# A nanobody against a YraN family protein

The target is a YraN family protein from an unclassified Glaciecola.

Target sequence: MLSNQYLASNRGYTAEQKAKSYLEQHSLVFIEQNFKSKVSEIDLIMRDQEQLVFVEVKFRKNASHGSAAEQFTKSKRNKLEKAIYYYLLKNKLNAFHTSFRIDVVAIDAEKVNWIKNV

Starting nanobody, numbered sequentially along the chain: QVQLVETGGGLVQAGGSLRLSCVASGGTSGLQLMGWFRQAPGKERDFVAGIALINDRTYYQDSVKGRFTISRDNAKNTVYLQMNSLKPEDTAVYYCKAARVFATPGRPKLSVWGRGTLVTVSS

Structure prediction before any mutation:
Amino acid sequence: MLSNQYLASNRGYTAEQKAKSYLEQHSLVFIEQNFKSKVSEIDLIMRDQEQLVFVEVKFRKNASHGSAAEQFTKSKRNKLEKAIYYYLLKNKLNAFHTSFRIDVVAIDAEKVNWIKNV
Amino acid sequence: QVQLVETGGGLVQAGGSLRLSCVASGGTSGLQLMGWFRQAPGKERDFVAGIALINDRTYYQDSVKGRFTISRDNAKNTVYLQMNSLKPEDTAVYYCKAARVFATPGRPKLSVWGRGTLVTVSS
């Protein structure tokens, strides 16, 4: 039970670290990870110049073809949007004046698929 | 496309109250934020209050917190600004704004202003 929790947590941490490193190699600046709200969690928060980038990290075989659009359902997107508005409020940022987007980073073993502005 | 009409402005004594309304019509599907800005003579248009339409999360300029309340009636596509304890410094033209701030395929970003309603607070 502790080992199972440790293993699952370690795989999630590794995928997020790989995504973070990949995005940093592409000139994004890390801000925060695992930001929690009542309804969901934001995996990674990055900055691309002046734009905040909220990143959903997918690991395992979830990164199949077309899956970013099909598996990023309206329900999951709505929950993520609510978490984003909470993040902006908590950090005293006005959504009318803050440039931001949502990206997906899908990791299947060594392959990284970065889908911008989903 | 999207049109915004503000009503409820007028002349009021300091300490009084007003309620502004903003009715959105035409193409309102997919709007994500609505809010109020104000512009005093010779000043830039400043943010006052906003509401996220997905979860009713509210935002306020510090100078109006505790005095102003933003709310909405989803059935009427209407956003309200209840303004209490009004001060002469609140005198301005108040503008409604509606926005779609996340671009998605087939739904670009959108920002629309209303015509404005004048609020005058006399001492």

All structures and binding outcomes here are computed predictions, with no affinity measurements behind them.

## CDR1 and CDR2 beside target Tyr85 and Phe96

The first variant changed binder glutamine 32 to phenylalanine and methionine 34 to lysine, for a large predicted loss against the starting design, which served as the reference. Gln32 had only grazed target Glu81 and Tyr85, and Met34 had grazed target Phe96. The variant had no reliable pose. Residue 34 usually points into a nanobody's core, where a charge may be costly.

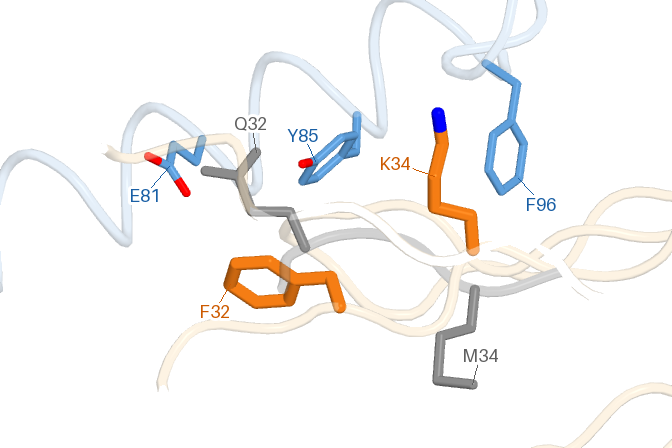
Binder Gln32 to Phe and Met34 to Lys, overlaid on the reference pose near target Glu81, Tyr85 and Phe96, with old side chains gray, new ones orange and target residues blue. Only one of the repeated predictions is pictured each time, with dashes for its possible hydrogen bonds; some don't hold up in repeat predictions, and the text doesn't count them.

Changing glycine 35 to aspartate and asparagine 55 to proline also gave a large predicted loss. Gly35 had lain at the edge of target Phe96, while Asn55 rested on target Lys82. No dependable pose emerged. A buried carboxylate or a proline-constrained loop could each have been responsible.

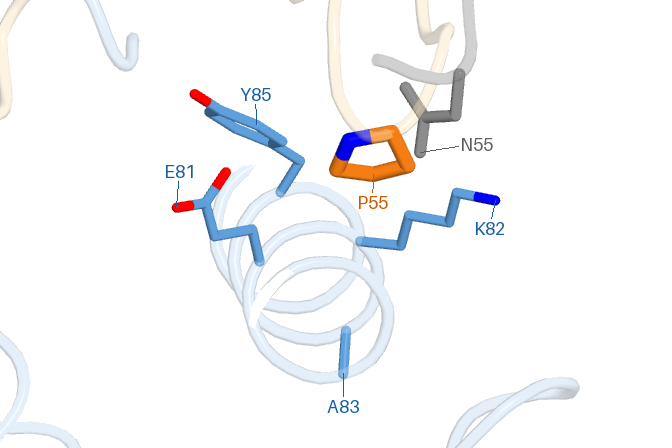
Binder Asn55 to Pro, overlaid on the reference pose near target Glu81, Lys82, Ala83 and Tyr85.

With glycine 35 to leucine and asparagine 55 to alanine, the nanobody was predicted to bind much worse. Its placement was again uncertain, although neither replacement introduced charge or proline. Perhaps position 35 lacked room beside target Phe96, or target Lys82 was better served by asparagine's polar amide.

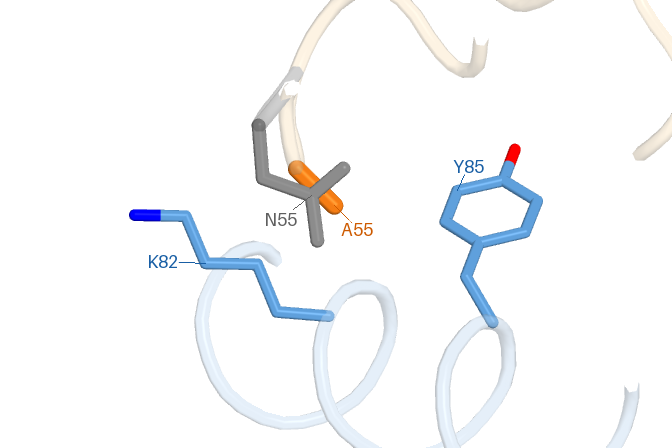
Binder Asn55 to Ala, overlaid on the reference pose near target Lys82 and Tyr85.

## CDR3 and the neighboring loops

Replacing lysine 97 with methionine brought a predicted loss. The lysine had lain against target Phe96, and the variant could not be placed with confidence. Methionine offers a similar flexible chain without the charge, so the amino group may have mattered, either to the aromatic ring or to the binder's own structure.

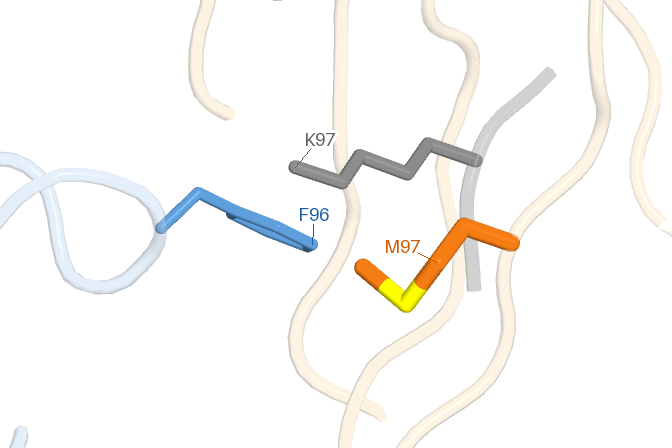
Binder Lys97 to Met beside target Phe96.

Alanine 52 to serine, together with phenylalanine 102 to valine, produced a large predicted loss. Ala52 had packed against target Tyr85, and Phe102 had spanned target Glu81, Ile84, Tyr85, Phe100 and Ile102. The pose became unreliable. Valine probably could not cover that largely hydrophobic patch, though serine's added polarity may also have contributed.

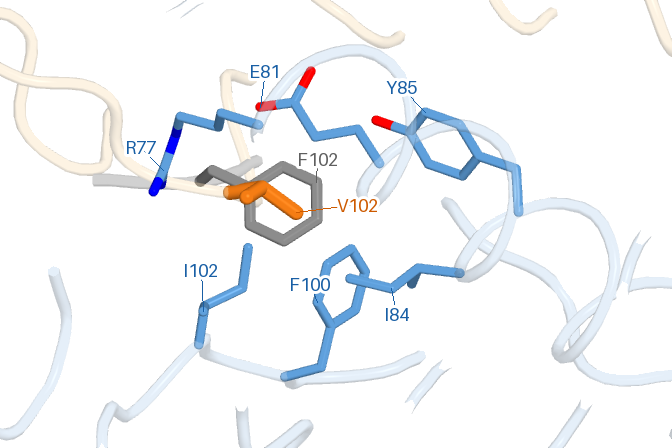
Binder Phe102 to Val among target Glu81, Ile84, Tyr85, Phe100 and Ile102.

A variant combining glycine 35 to phenylalanine with glycine 50 to threonine was predicted to bind far worse. Both glycines had just brushed target Phe96, and no trustworthy pose remained. Crowding was plausible, since three different side chains at 35 had now accompanied large predicted losses, but none was tested alone.

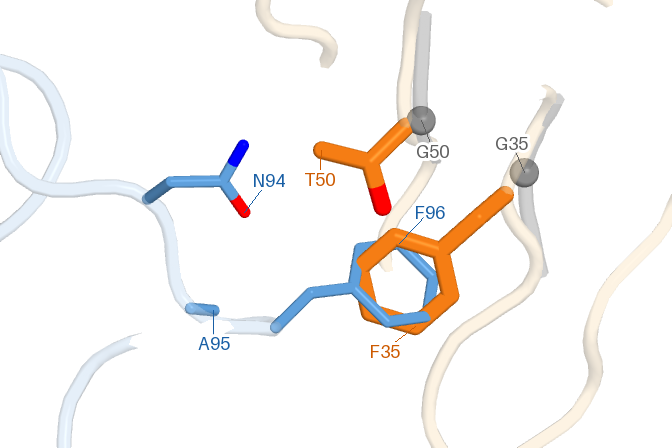
Binder Gly35 to Phe and Gly50 to Thr, overlaid on the reference pose near target Asn94, Ala95 and Phe96.

Glutamine 32 to tyrosine, on its own, was a predicted loss. The glutamine had made only marginal contact with target Glu81 and Tyr85, and the variant had no convincing pose, so the contacts offered no explanation.

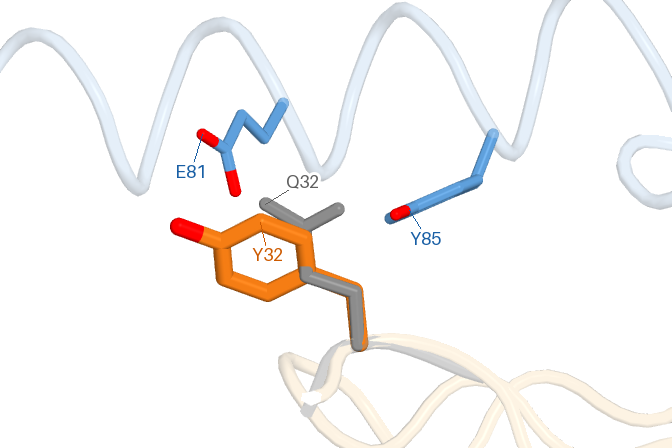
Binder Gln32 to Tyr, overlaid on the reference pose near target Glu81 and Tyr85.

Isoleucine 54 to valine with phenylalanine 102 to alanine was predicted to bind worse. Ile54 had rested on Asn78, Lys82 and Tyr85 of the target's helix. Both replacements removed hydrophobic surface, which may explain why the binder found no well-defined position.

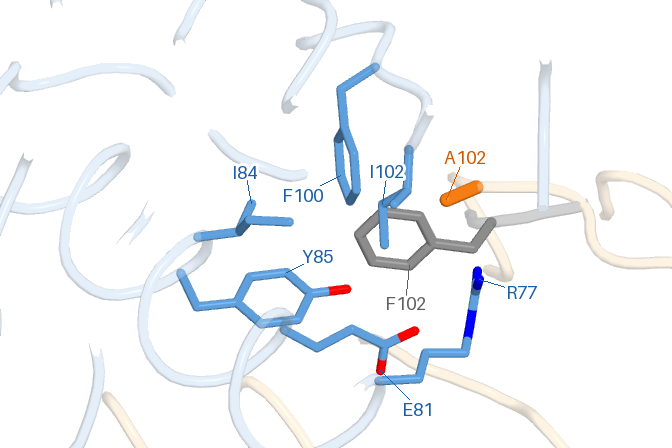
Binder Phe102 to Ala facing target Glu81, Ile84, Tyr85, Phe100 and Ile102.

Pairing isoleucine 54 to glutamate with phenylalanine 102 to methionine likewise gave a predicted loss, and the pose was uncertain. Glutamate might have paired with target Lys82, and methionine is large and nonpolar, but together they apparently could not substitute for a branched hydrocarbon and a flat ring. The starting design remained the reference.

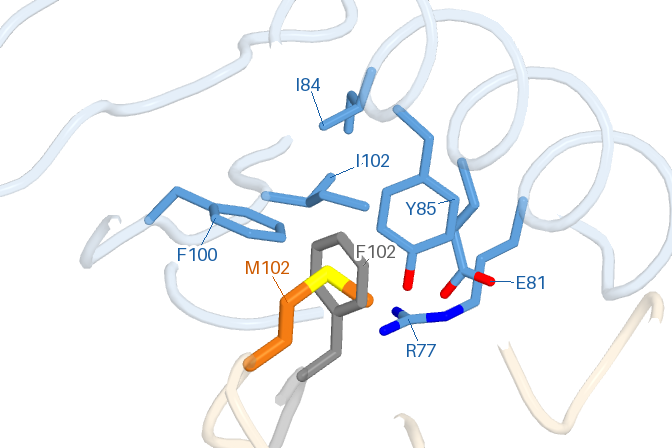
Binder Phe102 to Met facing target Glu81, Ile84, Tyr85, Phe100 and Ile102.

## Binder positions 33, 52 and 57

Leucine 33 to glutamate yielded a large predicted gain and became the reference. Like the leucine, Glu33 packed against target Tyr85, Ala95 and Phe96, but it also hydrogen-bonded to Tyr85 and Asn94. Giving those polar groups a partner while keeping the packing probably helped.

The pose also shifted. The backbone of binder Gln32 gained a hydrogen bond to target Tyr85, binder Ile54 moved from target Asn78 and Lys82 to Leu89, and binder Phe47 left target Asn94. Binder Arg57 came close to the like charge of target Lys92.

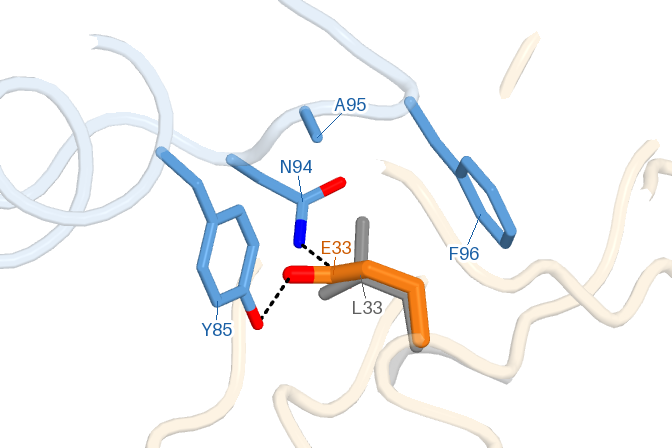
Binder Leu33 to Glu near target Tyr85, Asn94, Ala95 and Phe96, with the old binder overlaid on the new pose.

On this background, alanine 52 to phenylalanine caused a large predicted loss. The alanine had only skimmed target Tyr85 and Leu89, yet the variant had no reliable pose. Light contact need not mean there is space for a ring.

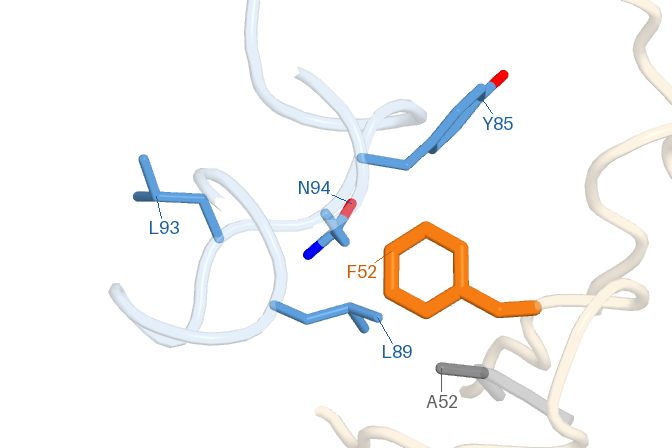
Binder Ala52 to Phe near target Tyr85, Leu89, Leu93 and Asn94.

Arginine 57 to isoleucine was predicted to bind worse. It removed the like-charge encounter with target Lys92, but also the packing against that residue, and Ile57 found no steady partner. Binder Phe47 regained target Asn94, while binder Ile54 lost target Leu89. The lost packing may have outweighed any relief from repulsion.

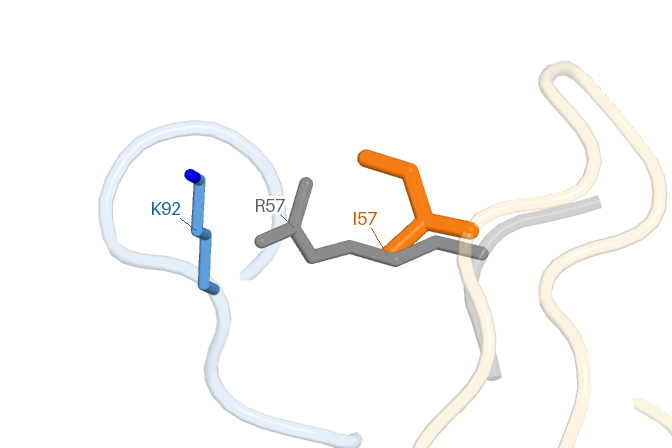
Binder Arg57 to Ile beside target Lys92.

Glutamate 33 to valine, combined with arginine 57 to isoleucine, gave a predicted gain, and both were carried into the new reference. Val33 gave up the glutamate's hydrogen bonds but kept its packing on target Tyr85, Ala95 and Phe96. The pose shifted, and Ile57 now lay against target Tyr85, Tyr86 and Leu89, a surface well suited to a nonpolar side chain. Binder Phe47, Ala52 and Ile54 regained target Asn94, Tyr85 and Asn78, respectively, while a few contacts were lost, including the backbone hydrogen bond of binder Gln32.

Since Ile57 had been a predicted loss alongside Glu33, its value seemed to depend on the pose that position 33 allowed. Val33 was not tested alone.

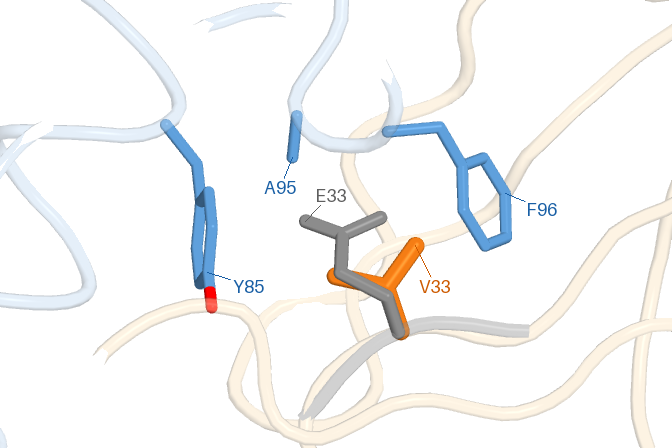
Binder Glu33 to Val near target Tyr85, Ala95 and Phe96, with the old binder overlaid on the new pose.

Isoleucine 57 to alanine led to a large predicted loss. In place of the isoleucine's broad contact, Ala57 scarcely reached target Leu89. Binder Tyr59 also lost its hydrogen bond to the backbone of target Tyr85, and new packing by binder Asn55 and Val101 did not compensate. In this pose, position 57 appeared to need hydrophobic bulk.

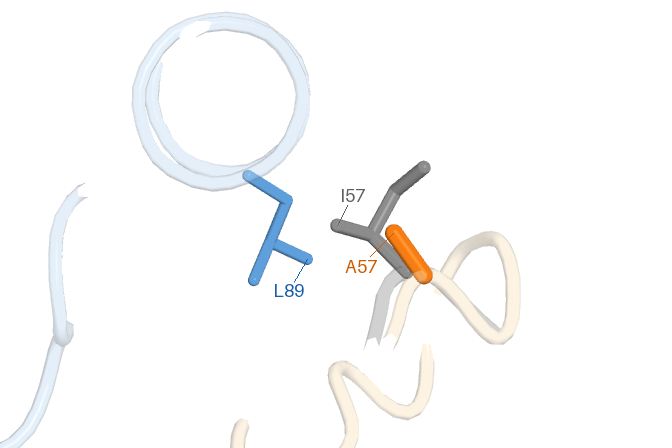
Binder Ile57 to Ala beside target Leu89, with the old binder overlaid on the new pose.

## CDR2 between the target's helix and loop

Glycine 50 to asparagine with threonine 58 to serine was predicted to bind better, making this variant the reference. Where the glycine had hardly met target Phe96, Asn50 packed against it and hydrogen-bonded to target Asn94. Position 58 only brushed target Leu89, before and after. Binder Tyr59 moved its hydrogen bond from the backbone of target Tyr85 to that of Lys92. The amide at 50 seemed the likelier contributor, although the two replacements were never separated.

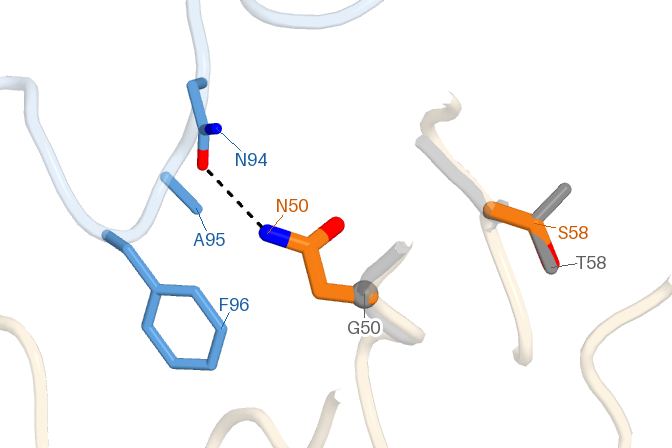
Binder Gly50 to Asn and Thr58 to Ser, with target Asn94, Ala95 and Phe96.

Alanine 52 to phenylalanine, tried on this reference, again gave a large predicted loss. The ring kept the alanine's contact with target Tyr85 and reached Ala95, and binder Phe102 gained packing too. However, binder Val33 lost target Tyr85, and hydrogen bonds disappeared between binder Asn50 and target Asn94 and between binder Asn55 and the backbone of target Lys82. The ring probably wedged its neighbors away from their partners.

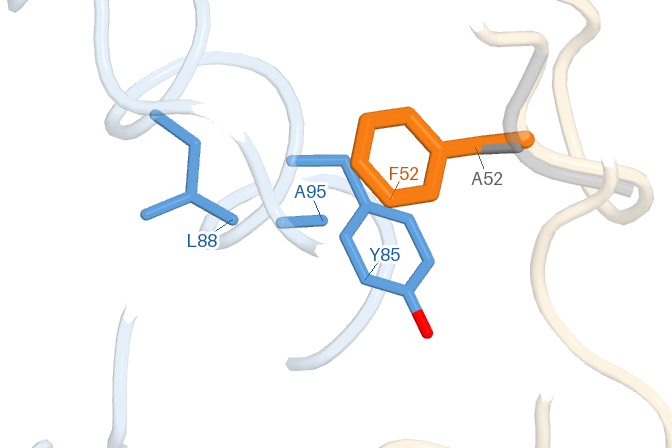
Binder Ala52 to Phe near target Tyr85, Leu88 and Ala95.

## What the target asks of a binder

The best design carried Val33, Asn50, Ile57 and Ser58. It had a confidently modelled interface and was predicted to bind far better than the starting nanobody.

Final sequence: QVQLVETGGGLVQAGGSLRLSCVASGGTSGLQVMGWFRQAPGKERDFVANIALINDISYYQDSVKGRFTISRDNAKNTVYLQMNSLKPEDTAVYYCKAARVFATPGRPKLSVWGRGTLVTVSS

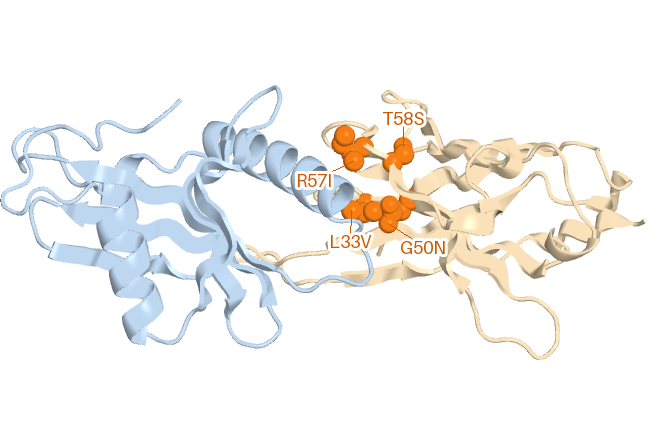
The final complex, with the target pale blue, the binder pale orange and side chains that differ from the start as orange spheres.

The predictions favor a mostly hydrophobic grip on two target sites. On the helix, binder Val33, Ala52, Ile54 and Ile57 surround target Tyr85, with Ile57 extending to Tyr86 and Leu89. In the loop, target Phe96 is enclosed by binder Val33, Phe37, Phe47, Asn50, Lys97, Ala99 and Val101. Alongside, binder Phe102 covers target Phe100 and Ile102. Hydrogen bonds complete the fit, from binder Asn50 to target Asn94 and from binder Asn55 and Tyr59 to the target's backbone.

Binder positions 33 and 57 are best chosen together: the predictions favor valine with isoleucine, followed by glutamate with arginine. They also favor a small residue at 52, lysine at 97 and, more tentatively, an amide at 50. They argue against rings at 32 or 52 and against shrinking Ile57. Keeping Met34, Gly35, Ile54, Asn55 and Phe102 also looks prudent, though that evidence comes only from paired replacements.